Engineer: A histidine sits among the mostly nonpolar side chains on one face of our target, an SH3 domain-containing protein from Desulfobulbus. We start with a 92-residue minibinder against it.

The target sequence is: MMRYLLVVCALLLQQVQSEAAQLVSIAGEGVNMRVAPGTDQPILWKLDKGFPLQVISTRGSWLKVRDFEQSTGWVHRATTQQAPTVIVKVNEGLDQMINVREAPDLQAEIVATATYGTVFDVLGTQGSWVHVRHDQGVTGWVFKELLWGSTQKFKR

The starting binder is: MEDKILVLELIADKDDKTYILRIFKKGDYYIVEITVTKYYGKKKNKGPPSTFRYYLKYRDDFDIEKFIKDFLEKRKLKEKDIKKYKKYREEK

Predicted structure:
């Protein structure tokens, strides 16, 4: 009885952690997010390299995924990677930009700004700050609450 | 404050992106502002238009022409992609 309870708790914790924490990013350019698994299935969206996705479930070589706007669809697992990325999830529909700072501090100088939907590679974290890199080659620090995605490398 | 003077503006479009390069002079410095905007224009692209803007600072020995050459080459931008390229005279 005790042994079965421990196994059930471990499986439940593992499943919750897997679903909540299992994020991938898109590895290629113009990757298709489709309505259902299969290369013959209609394309919902095209995704660019680095776009973060939460894995909801799997079917063979296909991943059911959810994005930062809560849309769902299917991508082929070979078009994904474990590299951690984040996307700006605030200021939808606004011209307001978030700040990228030279240090993890509200007083640090602003080196860049970004709008809703901007994607960054994750280099690391420090407290409530994410160390990011943009594909233009700029690095800096962004407050974690402004971002959606994985802030830590996904372990095997 | 803003006593910076616009020296050069270059606008280029390629694929689903617009690049805006602006170079300002402020005292003994050049400030380079680069803005990259991804467009809605591609059907079925997930994600709204997004903009990333960043700044570089250089001293008076800044080689503007070399910078622009490197900027274009790094982004694989050709003459046909340039929509605006304007140099401004400094005021006396």
């Amino acid at each position: 009885m005790m042994r079965y309870l421990l196994v059930v708790c471990a499986l439940l914790l593992q499943q919750v952690q897997s679903e909540a924490a299992q994020l991938v990013s898109i590895a290629g350019e113009g990757v298709n997010m489709r309505v259902a698994p299969g290369t013959d299935q209609p394309i919902l969206w095209k995704l660019d390299k680095g776009f973060p996705l939460q894995v909801i479930s799997t079917r063979g070589s296909w991943l059911k995924v959810r994005d930062f706007e809560q849309s769902t669809g299917w991508v082929h697992r070979a078009t994904t990677q474990q590299a951690p990325t984040v996307i700006v999830k605030v200021n939808e529909g606004l011209d307001q930009m978030i700040n990228v700072r030279e240090a993890p501090d509200l007083q640090a100088e602003i080196v860049a700004t970004a709008t809703y939907g901007t994607v960054f590679d994750v280099l690391g974290t420090q407290g409530s700050w994410v160390h990011v890199r943009h594909d233009q080659g700029v690095t800096g620090w962004v407050f974690k609450e402004l971002l959606w995605g994985s802030t830590q490398k996904f372990k095997r | 404050m803003e006593d910076k003077i616009l020296v050069l503006e270059l606008i280029a479009d390629k694929d689903d992106k617009t690049y805006i390069l602006r170079i300002f002079k402020k005292g003994d410095y050049y400030i380079v502002e680069i803005t990259v905007t991804k467009y809605y224009g591609k059907k079925k692209n997930k994600g709204p238009p997004s903009t990333f803007r960043y700044y570089l600072k250089y001293r008076d020995d800044f080689d503007i022409e070399k910078f622009i050459k490197d900027f274009l080459e790094k982004r694989k931008l050709k003459e046909k992609d340039i929509k605006k390229y304007k140099k401004y005279r400094e005021e006396k």

How does it sit on the target?

Analyst: All the structures and outcomes here are predictions from a model, with no experiment behind them. The binder's fourth strand pairs with the target's backbone around T113 and T115, placing binder F52 beside that histidine, H134. The preceding binder loop reaches a second patch, where binder K46 lies against the target's W45, L47 and F51 and forms salt bridges with its D67 and E69.

Engineer: What happens with D16P and F52W together?

Analyst: That variant is a far poorer predicted binder than the start. Binder F52 rests among the target's A112, T118, F120, H134, Q136 and V138. Tryptophan reaches V100 and A114 and hydrogen bonds to H134, but leaves T118 and Q136, while binder V36, Y54 and R75 also lose target Q136. The larger ring may push that edge of the interface apart. D16P removes a loop charge near the like-charged target D48, but also restricts the backbone, so either substitution could be responsible.

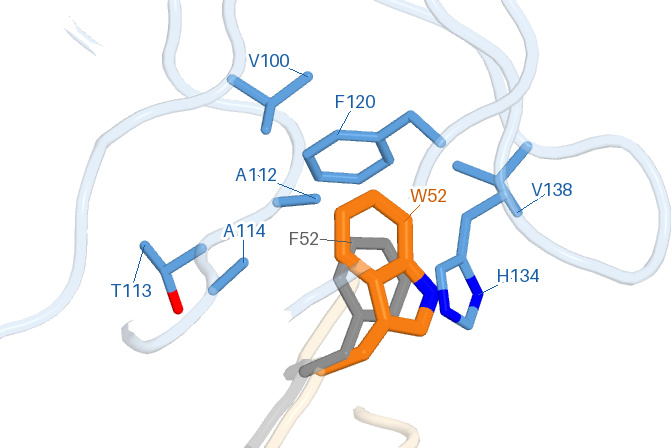
Binder substitution F52W near target V100, A114, F120 and H134, with the old side chain in gray, the new one in orange and target residues in blue. Here and below, any dashes link polar atoms that lie close in one sampled model; a bond that most other predictions lack is treated as absent in the text.

Engineer: And K46Q with F52Y?

Analyst: The calculation strongly disfavors the pair. In the binder's loop, glutamine keeps none of the lysine's contacts, including the salt bridges to target D67 and E69, the hydrogen bond to S71 and the backbone pairing with the target's own K46. A shorter, neutral side chain plausibly cannot span a nonpolar patch and satisfy the acids beyond it. Tyrosine, meanwhile, gains target A114 but loses Q136 and V138. The two effects cannot be separated.

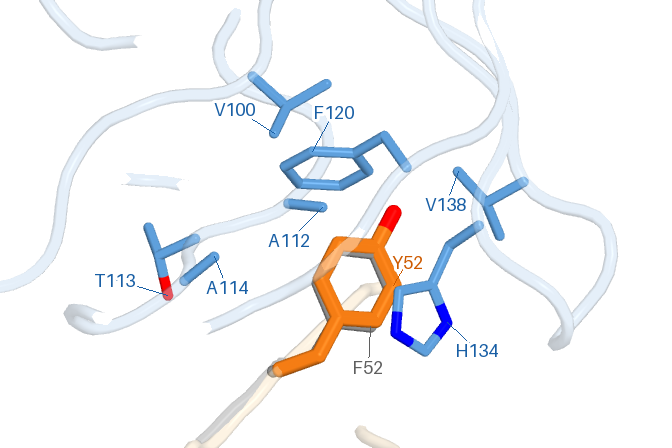
Binder substitution F52Y, with target A112, A114, F120, H134 and V138.

Engineer: What about T51L with F52H?

Analyst: Together they are predicted to destabilize the complex severely. Both lie on the pairing strand, where binder T51 touches target M97 and hydrogen bonds with T115. The model cannot place this variant reliably, so there are no new contacts to interpret. Histidine is smaller and more polar than phenylalanine, and leucine lacks the beta branching that suits a strand, but those are only possible explanations.

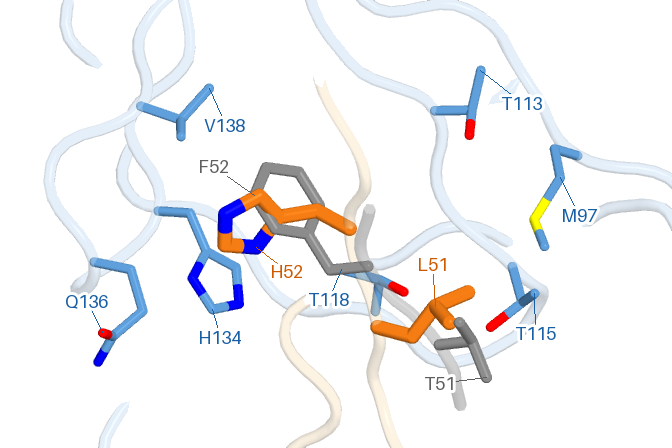
Binder substitutions T51L and F52H, with target M97, T115, T118, H134 and V138.

Engineer: How does T51P fare on its own?

Analyst: It is a much poorer predicted binder. Proline still touches target M97 and T115, but the hydrogen bonds to T115 disappear. Proline has no backbone NH to donate and fits badly in a paired strand, which probably explains the loss. Binder S50 also leaves target G117, and the binder's K17 and R75 lose their links to target D135 and Q136.

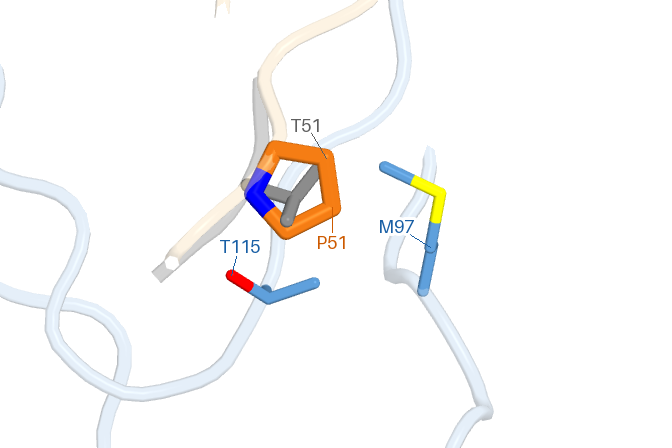
Binder substitution T51P beside target M97 and T115.

Engineer: What does S50L do?

Analyst: The calculation sees little difference, so the starting design remains the current lead. At the beginning of the binder's fourth strand, leucine lies against target G117 just as serine does. Some peripheral polar contacts drop away, but the added nonpolar bulk finds no new partner, which may be why it earns nothing.

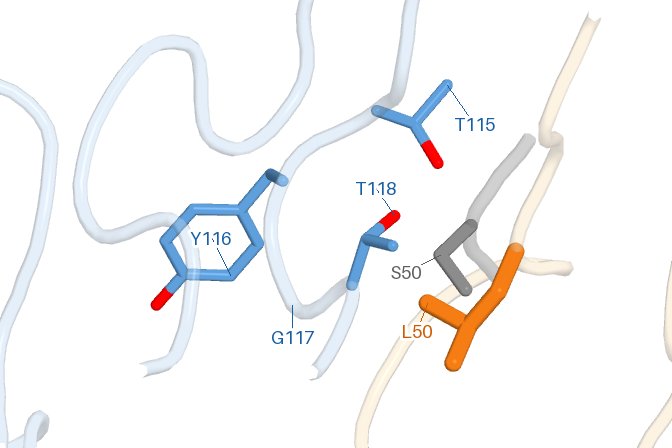
Binder substitution S50L near target T115, Y116, G117 and T118.

Engineer: And G41K?

Analyst: This substitution is predicted to stabilize the complex, and the variant becomes the current lead. Neither glycine nor lysine at this binder loop position makes a lasting contact with the target. Further along the loop, binder P48 now touches target F68 and G117 as well as Y116. Replacing a flexible glycine may change how the loop settles, though the contacts do not establish the cause.

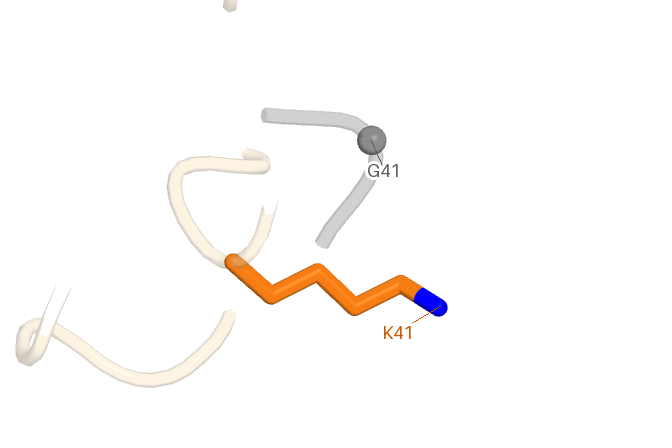
Binder substitution G41K, with the old binder laid onto the new pose and no target residue close enough to draw.

Engineer: On that background, what about F52E with Y55H?

Analyst: The combination is heavily disfavored by the calculation and is dropped. Glutamate touches target T118 and hydrogen bonds to H134, but gives up the ring's contacts with A112, F120, Q136 and V138. Putting a charge in such nonpolar surroundings is probably costly. Further down the binder strand, H55 makes a backbone hydrogen bond with target V111, which the tyrosine only grazes. Suspicion falls mainly on F52E, although it is not tested alone.

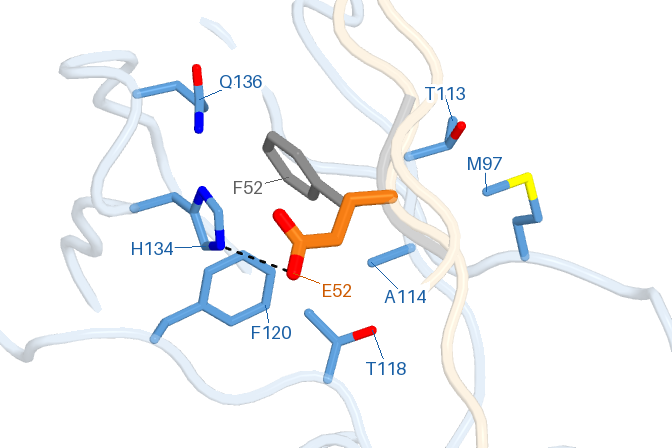
Binder substitution F52E, with target T118, F120, H134 and Q136.

Engineer: What comes of G47N and S50N?

Analyst: They give a better predicted binder than the current lead, and both are carried forward alongside G41K. In the binder's loop, G47 hardly reaches target F51, whereas asparagine rests against it and hydrogen bonds to the backbone of target D48. Binder N50 keeps the serine's contacts with target G117 and T118 and adds a hydrogen bond to the G117 backbone. Binder Y40 also meets target D48. Short amide side chains seem suited to these exposed backbone groups, but the credit belongs to the pair.

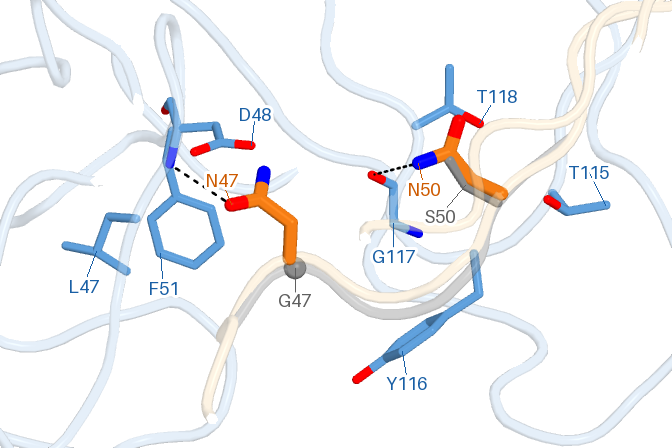
Binder substitutions G47N and S50N, with target D48, F51, G117 and T118.

Engineer: How about I5T with Y55W?

Analyst: The prediction is essentially level with the current lead, so neither is kept. Position 5, on the binder's first strand, stays clear of the target either way. In the lead, binder Y55 already pairs with the backbone of target V111. Tryptophan preserves that and spreads over V111, A112 and T113, while binder K46 loses target F51 and S71. The extra surface brings no net gain.

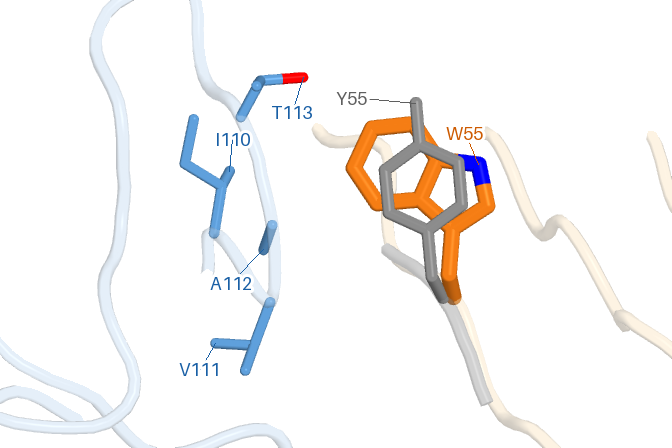
Binder substitution Y55W beside target V111, A112 and T113.

Engineer: And K44F with N45T?

Analyst: The complex is predicted to be about as stable as before, and the lead stands. In the binder's loop, phenylalanine keeps the backbone pairing with target K46 but loses the lysine's contact with W45 and its hydrogen bond to the I43 backbone. Threonine gives up the asparagine's hydrogen bond to target D48 and only brushes W45 and K46. These side-chain contacts appear dispensable, perhaps because the backbone pairing survives.

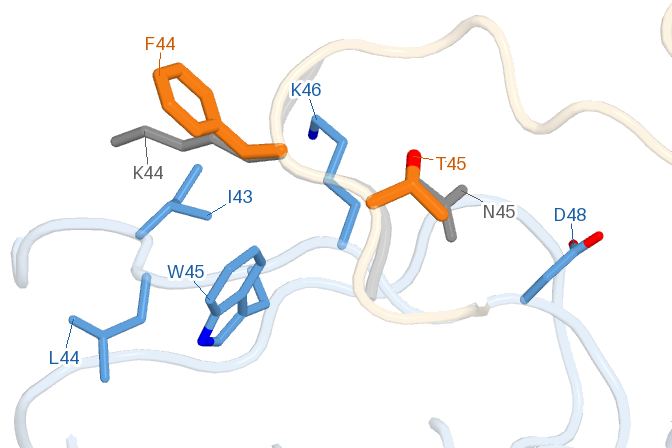
Binder substitutions K44F and N45T, with target I43, W45, K46 and D48.

Engineer: What do N45Q and N50Y do together?

Analyst: The calculation neither favors nor disfavors them, and they are not adopted. Binder Q45 hydrogen bonds to the backbone of target K46 instead of to D48. Binder Y50 retains target T118 but loses G117, hydrogen bond included, and binder K38 loses its salt bridge to target D135. So the N50 hydrogen bond does not look essential, at least in this combination.

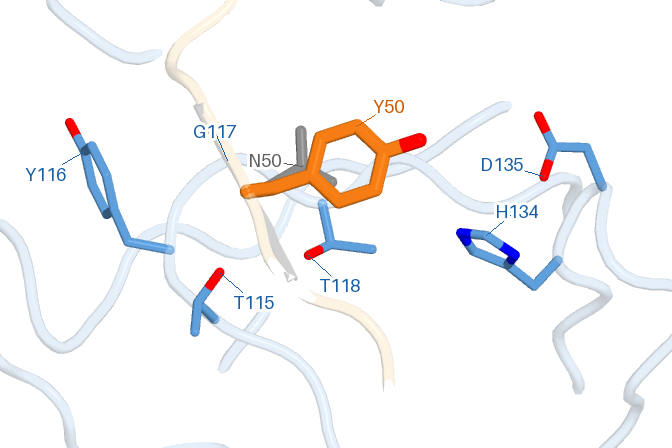
Binder substitution N50Y, with target G117, T118, H134 and D135.

Engineer: What is the effect of R53T?

Analyst: It is a comparable predicted binder, leaving the lead unchanged. On the pairing strand, binder R53 lies against target M97 and bonds backbone to backbone with T113. Threonine keeps that pairing, while both it and binder T51 lose touch with M97. This suggests the position contributes mainly through its main chain.

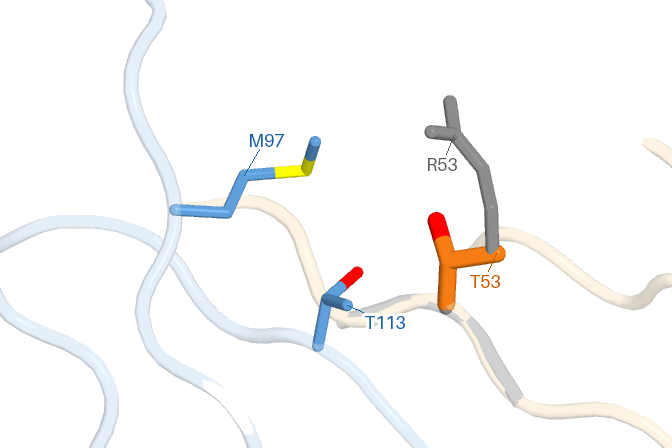
Binder substitution R53T beside target M97 and T113.

Engineer: And K57R?

Analyst: Predicted stability hardly moves, so the lysine stays. Binder K57, further along the same strand, has no persistent target partner. Arginine forms a salt bridge with target E109, while binder K46 loses its hydrogen bond to target S71. An ion pair at the rim competes with water, which may be why it adds so little.

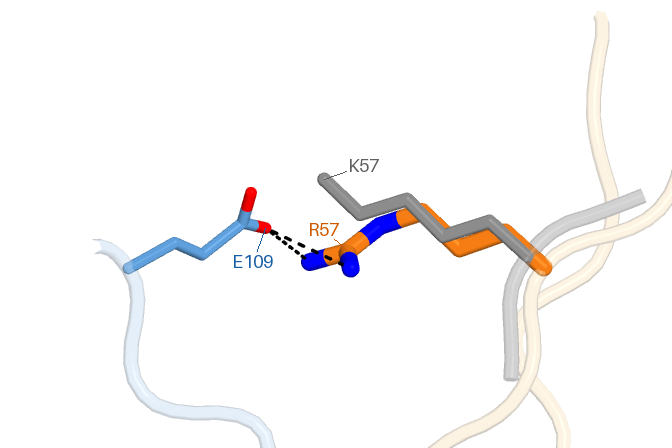
Binder substitution K57R beside target E109.

Engineer: How does T51I compare?

Analyst: It comes out about even in the calculation and is not carried forward. Isoleucine keeps the hydrogen bonds with target T115 and the contact with M97, and also reaches L94. Like threonine it is beta-branched, and unlike proline it has a backbone NH. The threonine hydroxyl thus seems unnecessary, and the earlier proline result more likely reflects broken strand pairing.

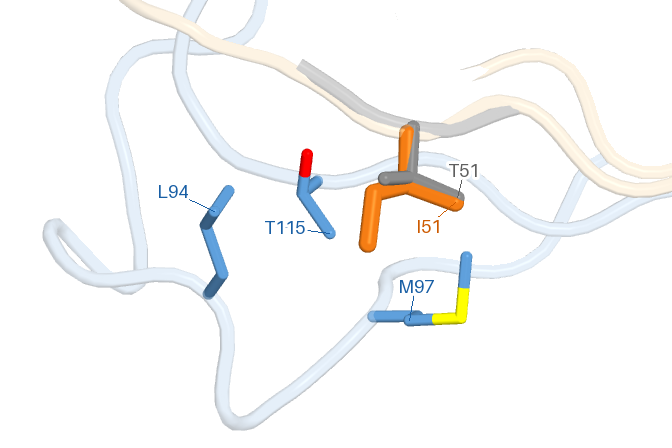
Binder substitution T51I, with target L94, M97 and T115.

Engineer: What about R53S?

Analyst: Predicted binding is again much the same, and the lead is retained. Serine preserves the backbone pairing with target T113, while binder positions 51 and 53 both lose target M97. As with threonine here, neither the arginine's length nor its charge appears necessary.

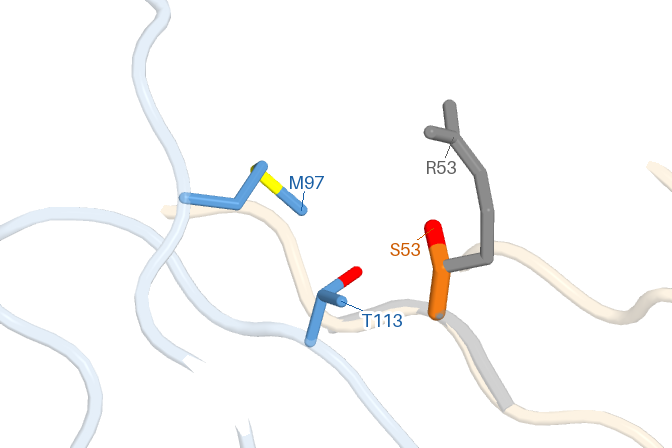
Binder substitution R53S beside target M97 and T113.

Engineer: Which design comes out best overall?

Analyst: The one carrying G41K, G47N and S50N. It is a better predicted binder than the start, and its interface is modelled with confidence.

Its sequence is: MEDKILVLELIADKDDKTYILRIFKKGDYYIVEITVTKYYKKKKNKNPPNTFRYYLKYRDDFDIEKFIKDFLEKRKLKEKDIKKYKKYREEK

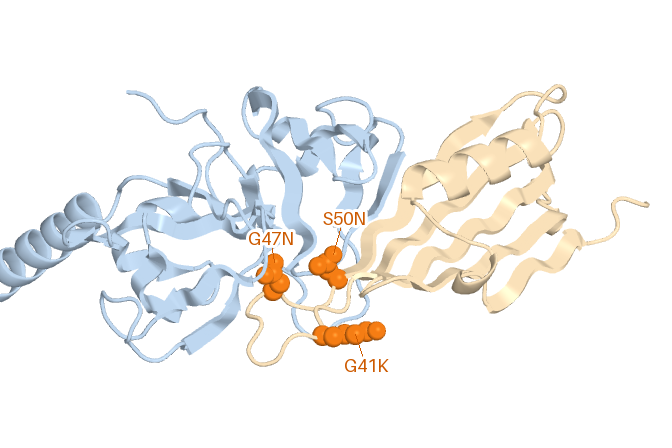
The whole final complex, with the target in pale blue, the binder in pale orange and the side chains that differ from the start as orange spheres.

Engineer: So what does this target want from a binder?

Analyst: The predictions favor a strand that pairs with the target's backbone at V111, T113 and T115. Binder position 51 suits beta-branched threonine or isoleucine, and proline there is to be avoided. At binder position 52, they favor keeping phenylalanine against target A112, F120, H134 and V138. Every variant with a larger, more polar or charged replacement fares far worse, although each carries a second substitution. With the same caveat, binder position 46 is best left as lysine, crossing target W45 and L47 to reach D67 and E69.

The predicted gains come in and beside the binder's loop, from lysine in place of glycine at 41 and from asparagines at 47 and 50 together, which bond to the target's backbone. Binder positions 44, 45, 53, 55 and 57 look more tolerant, and extra bulk or a salt bridge at the rim brings no predicted advantage in these variants.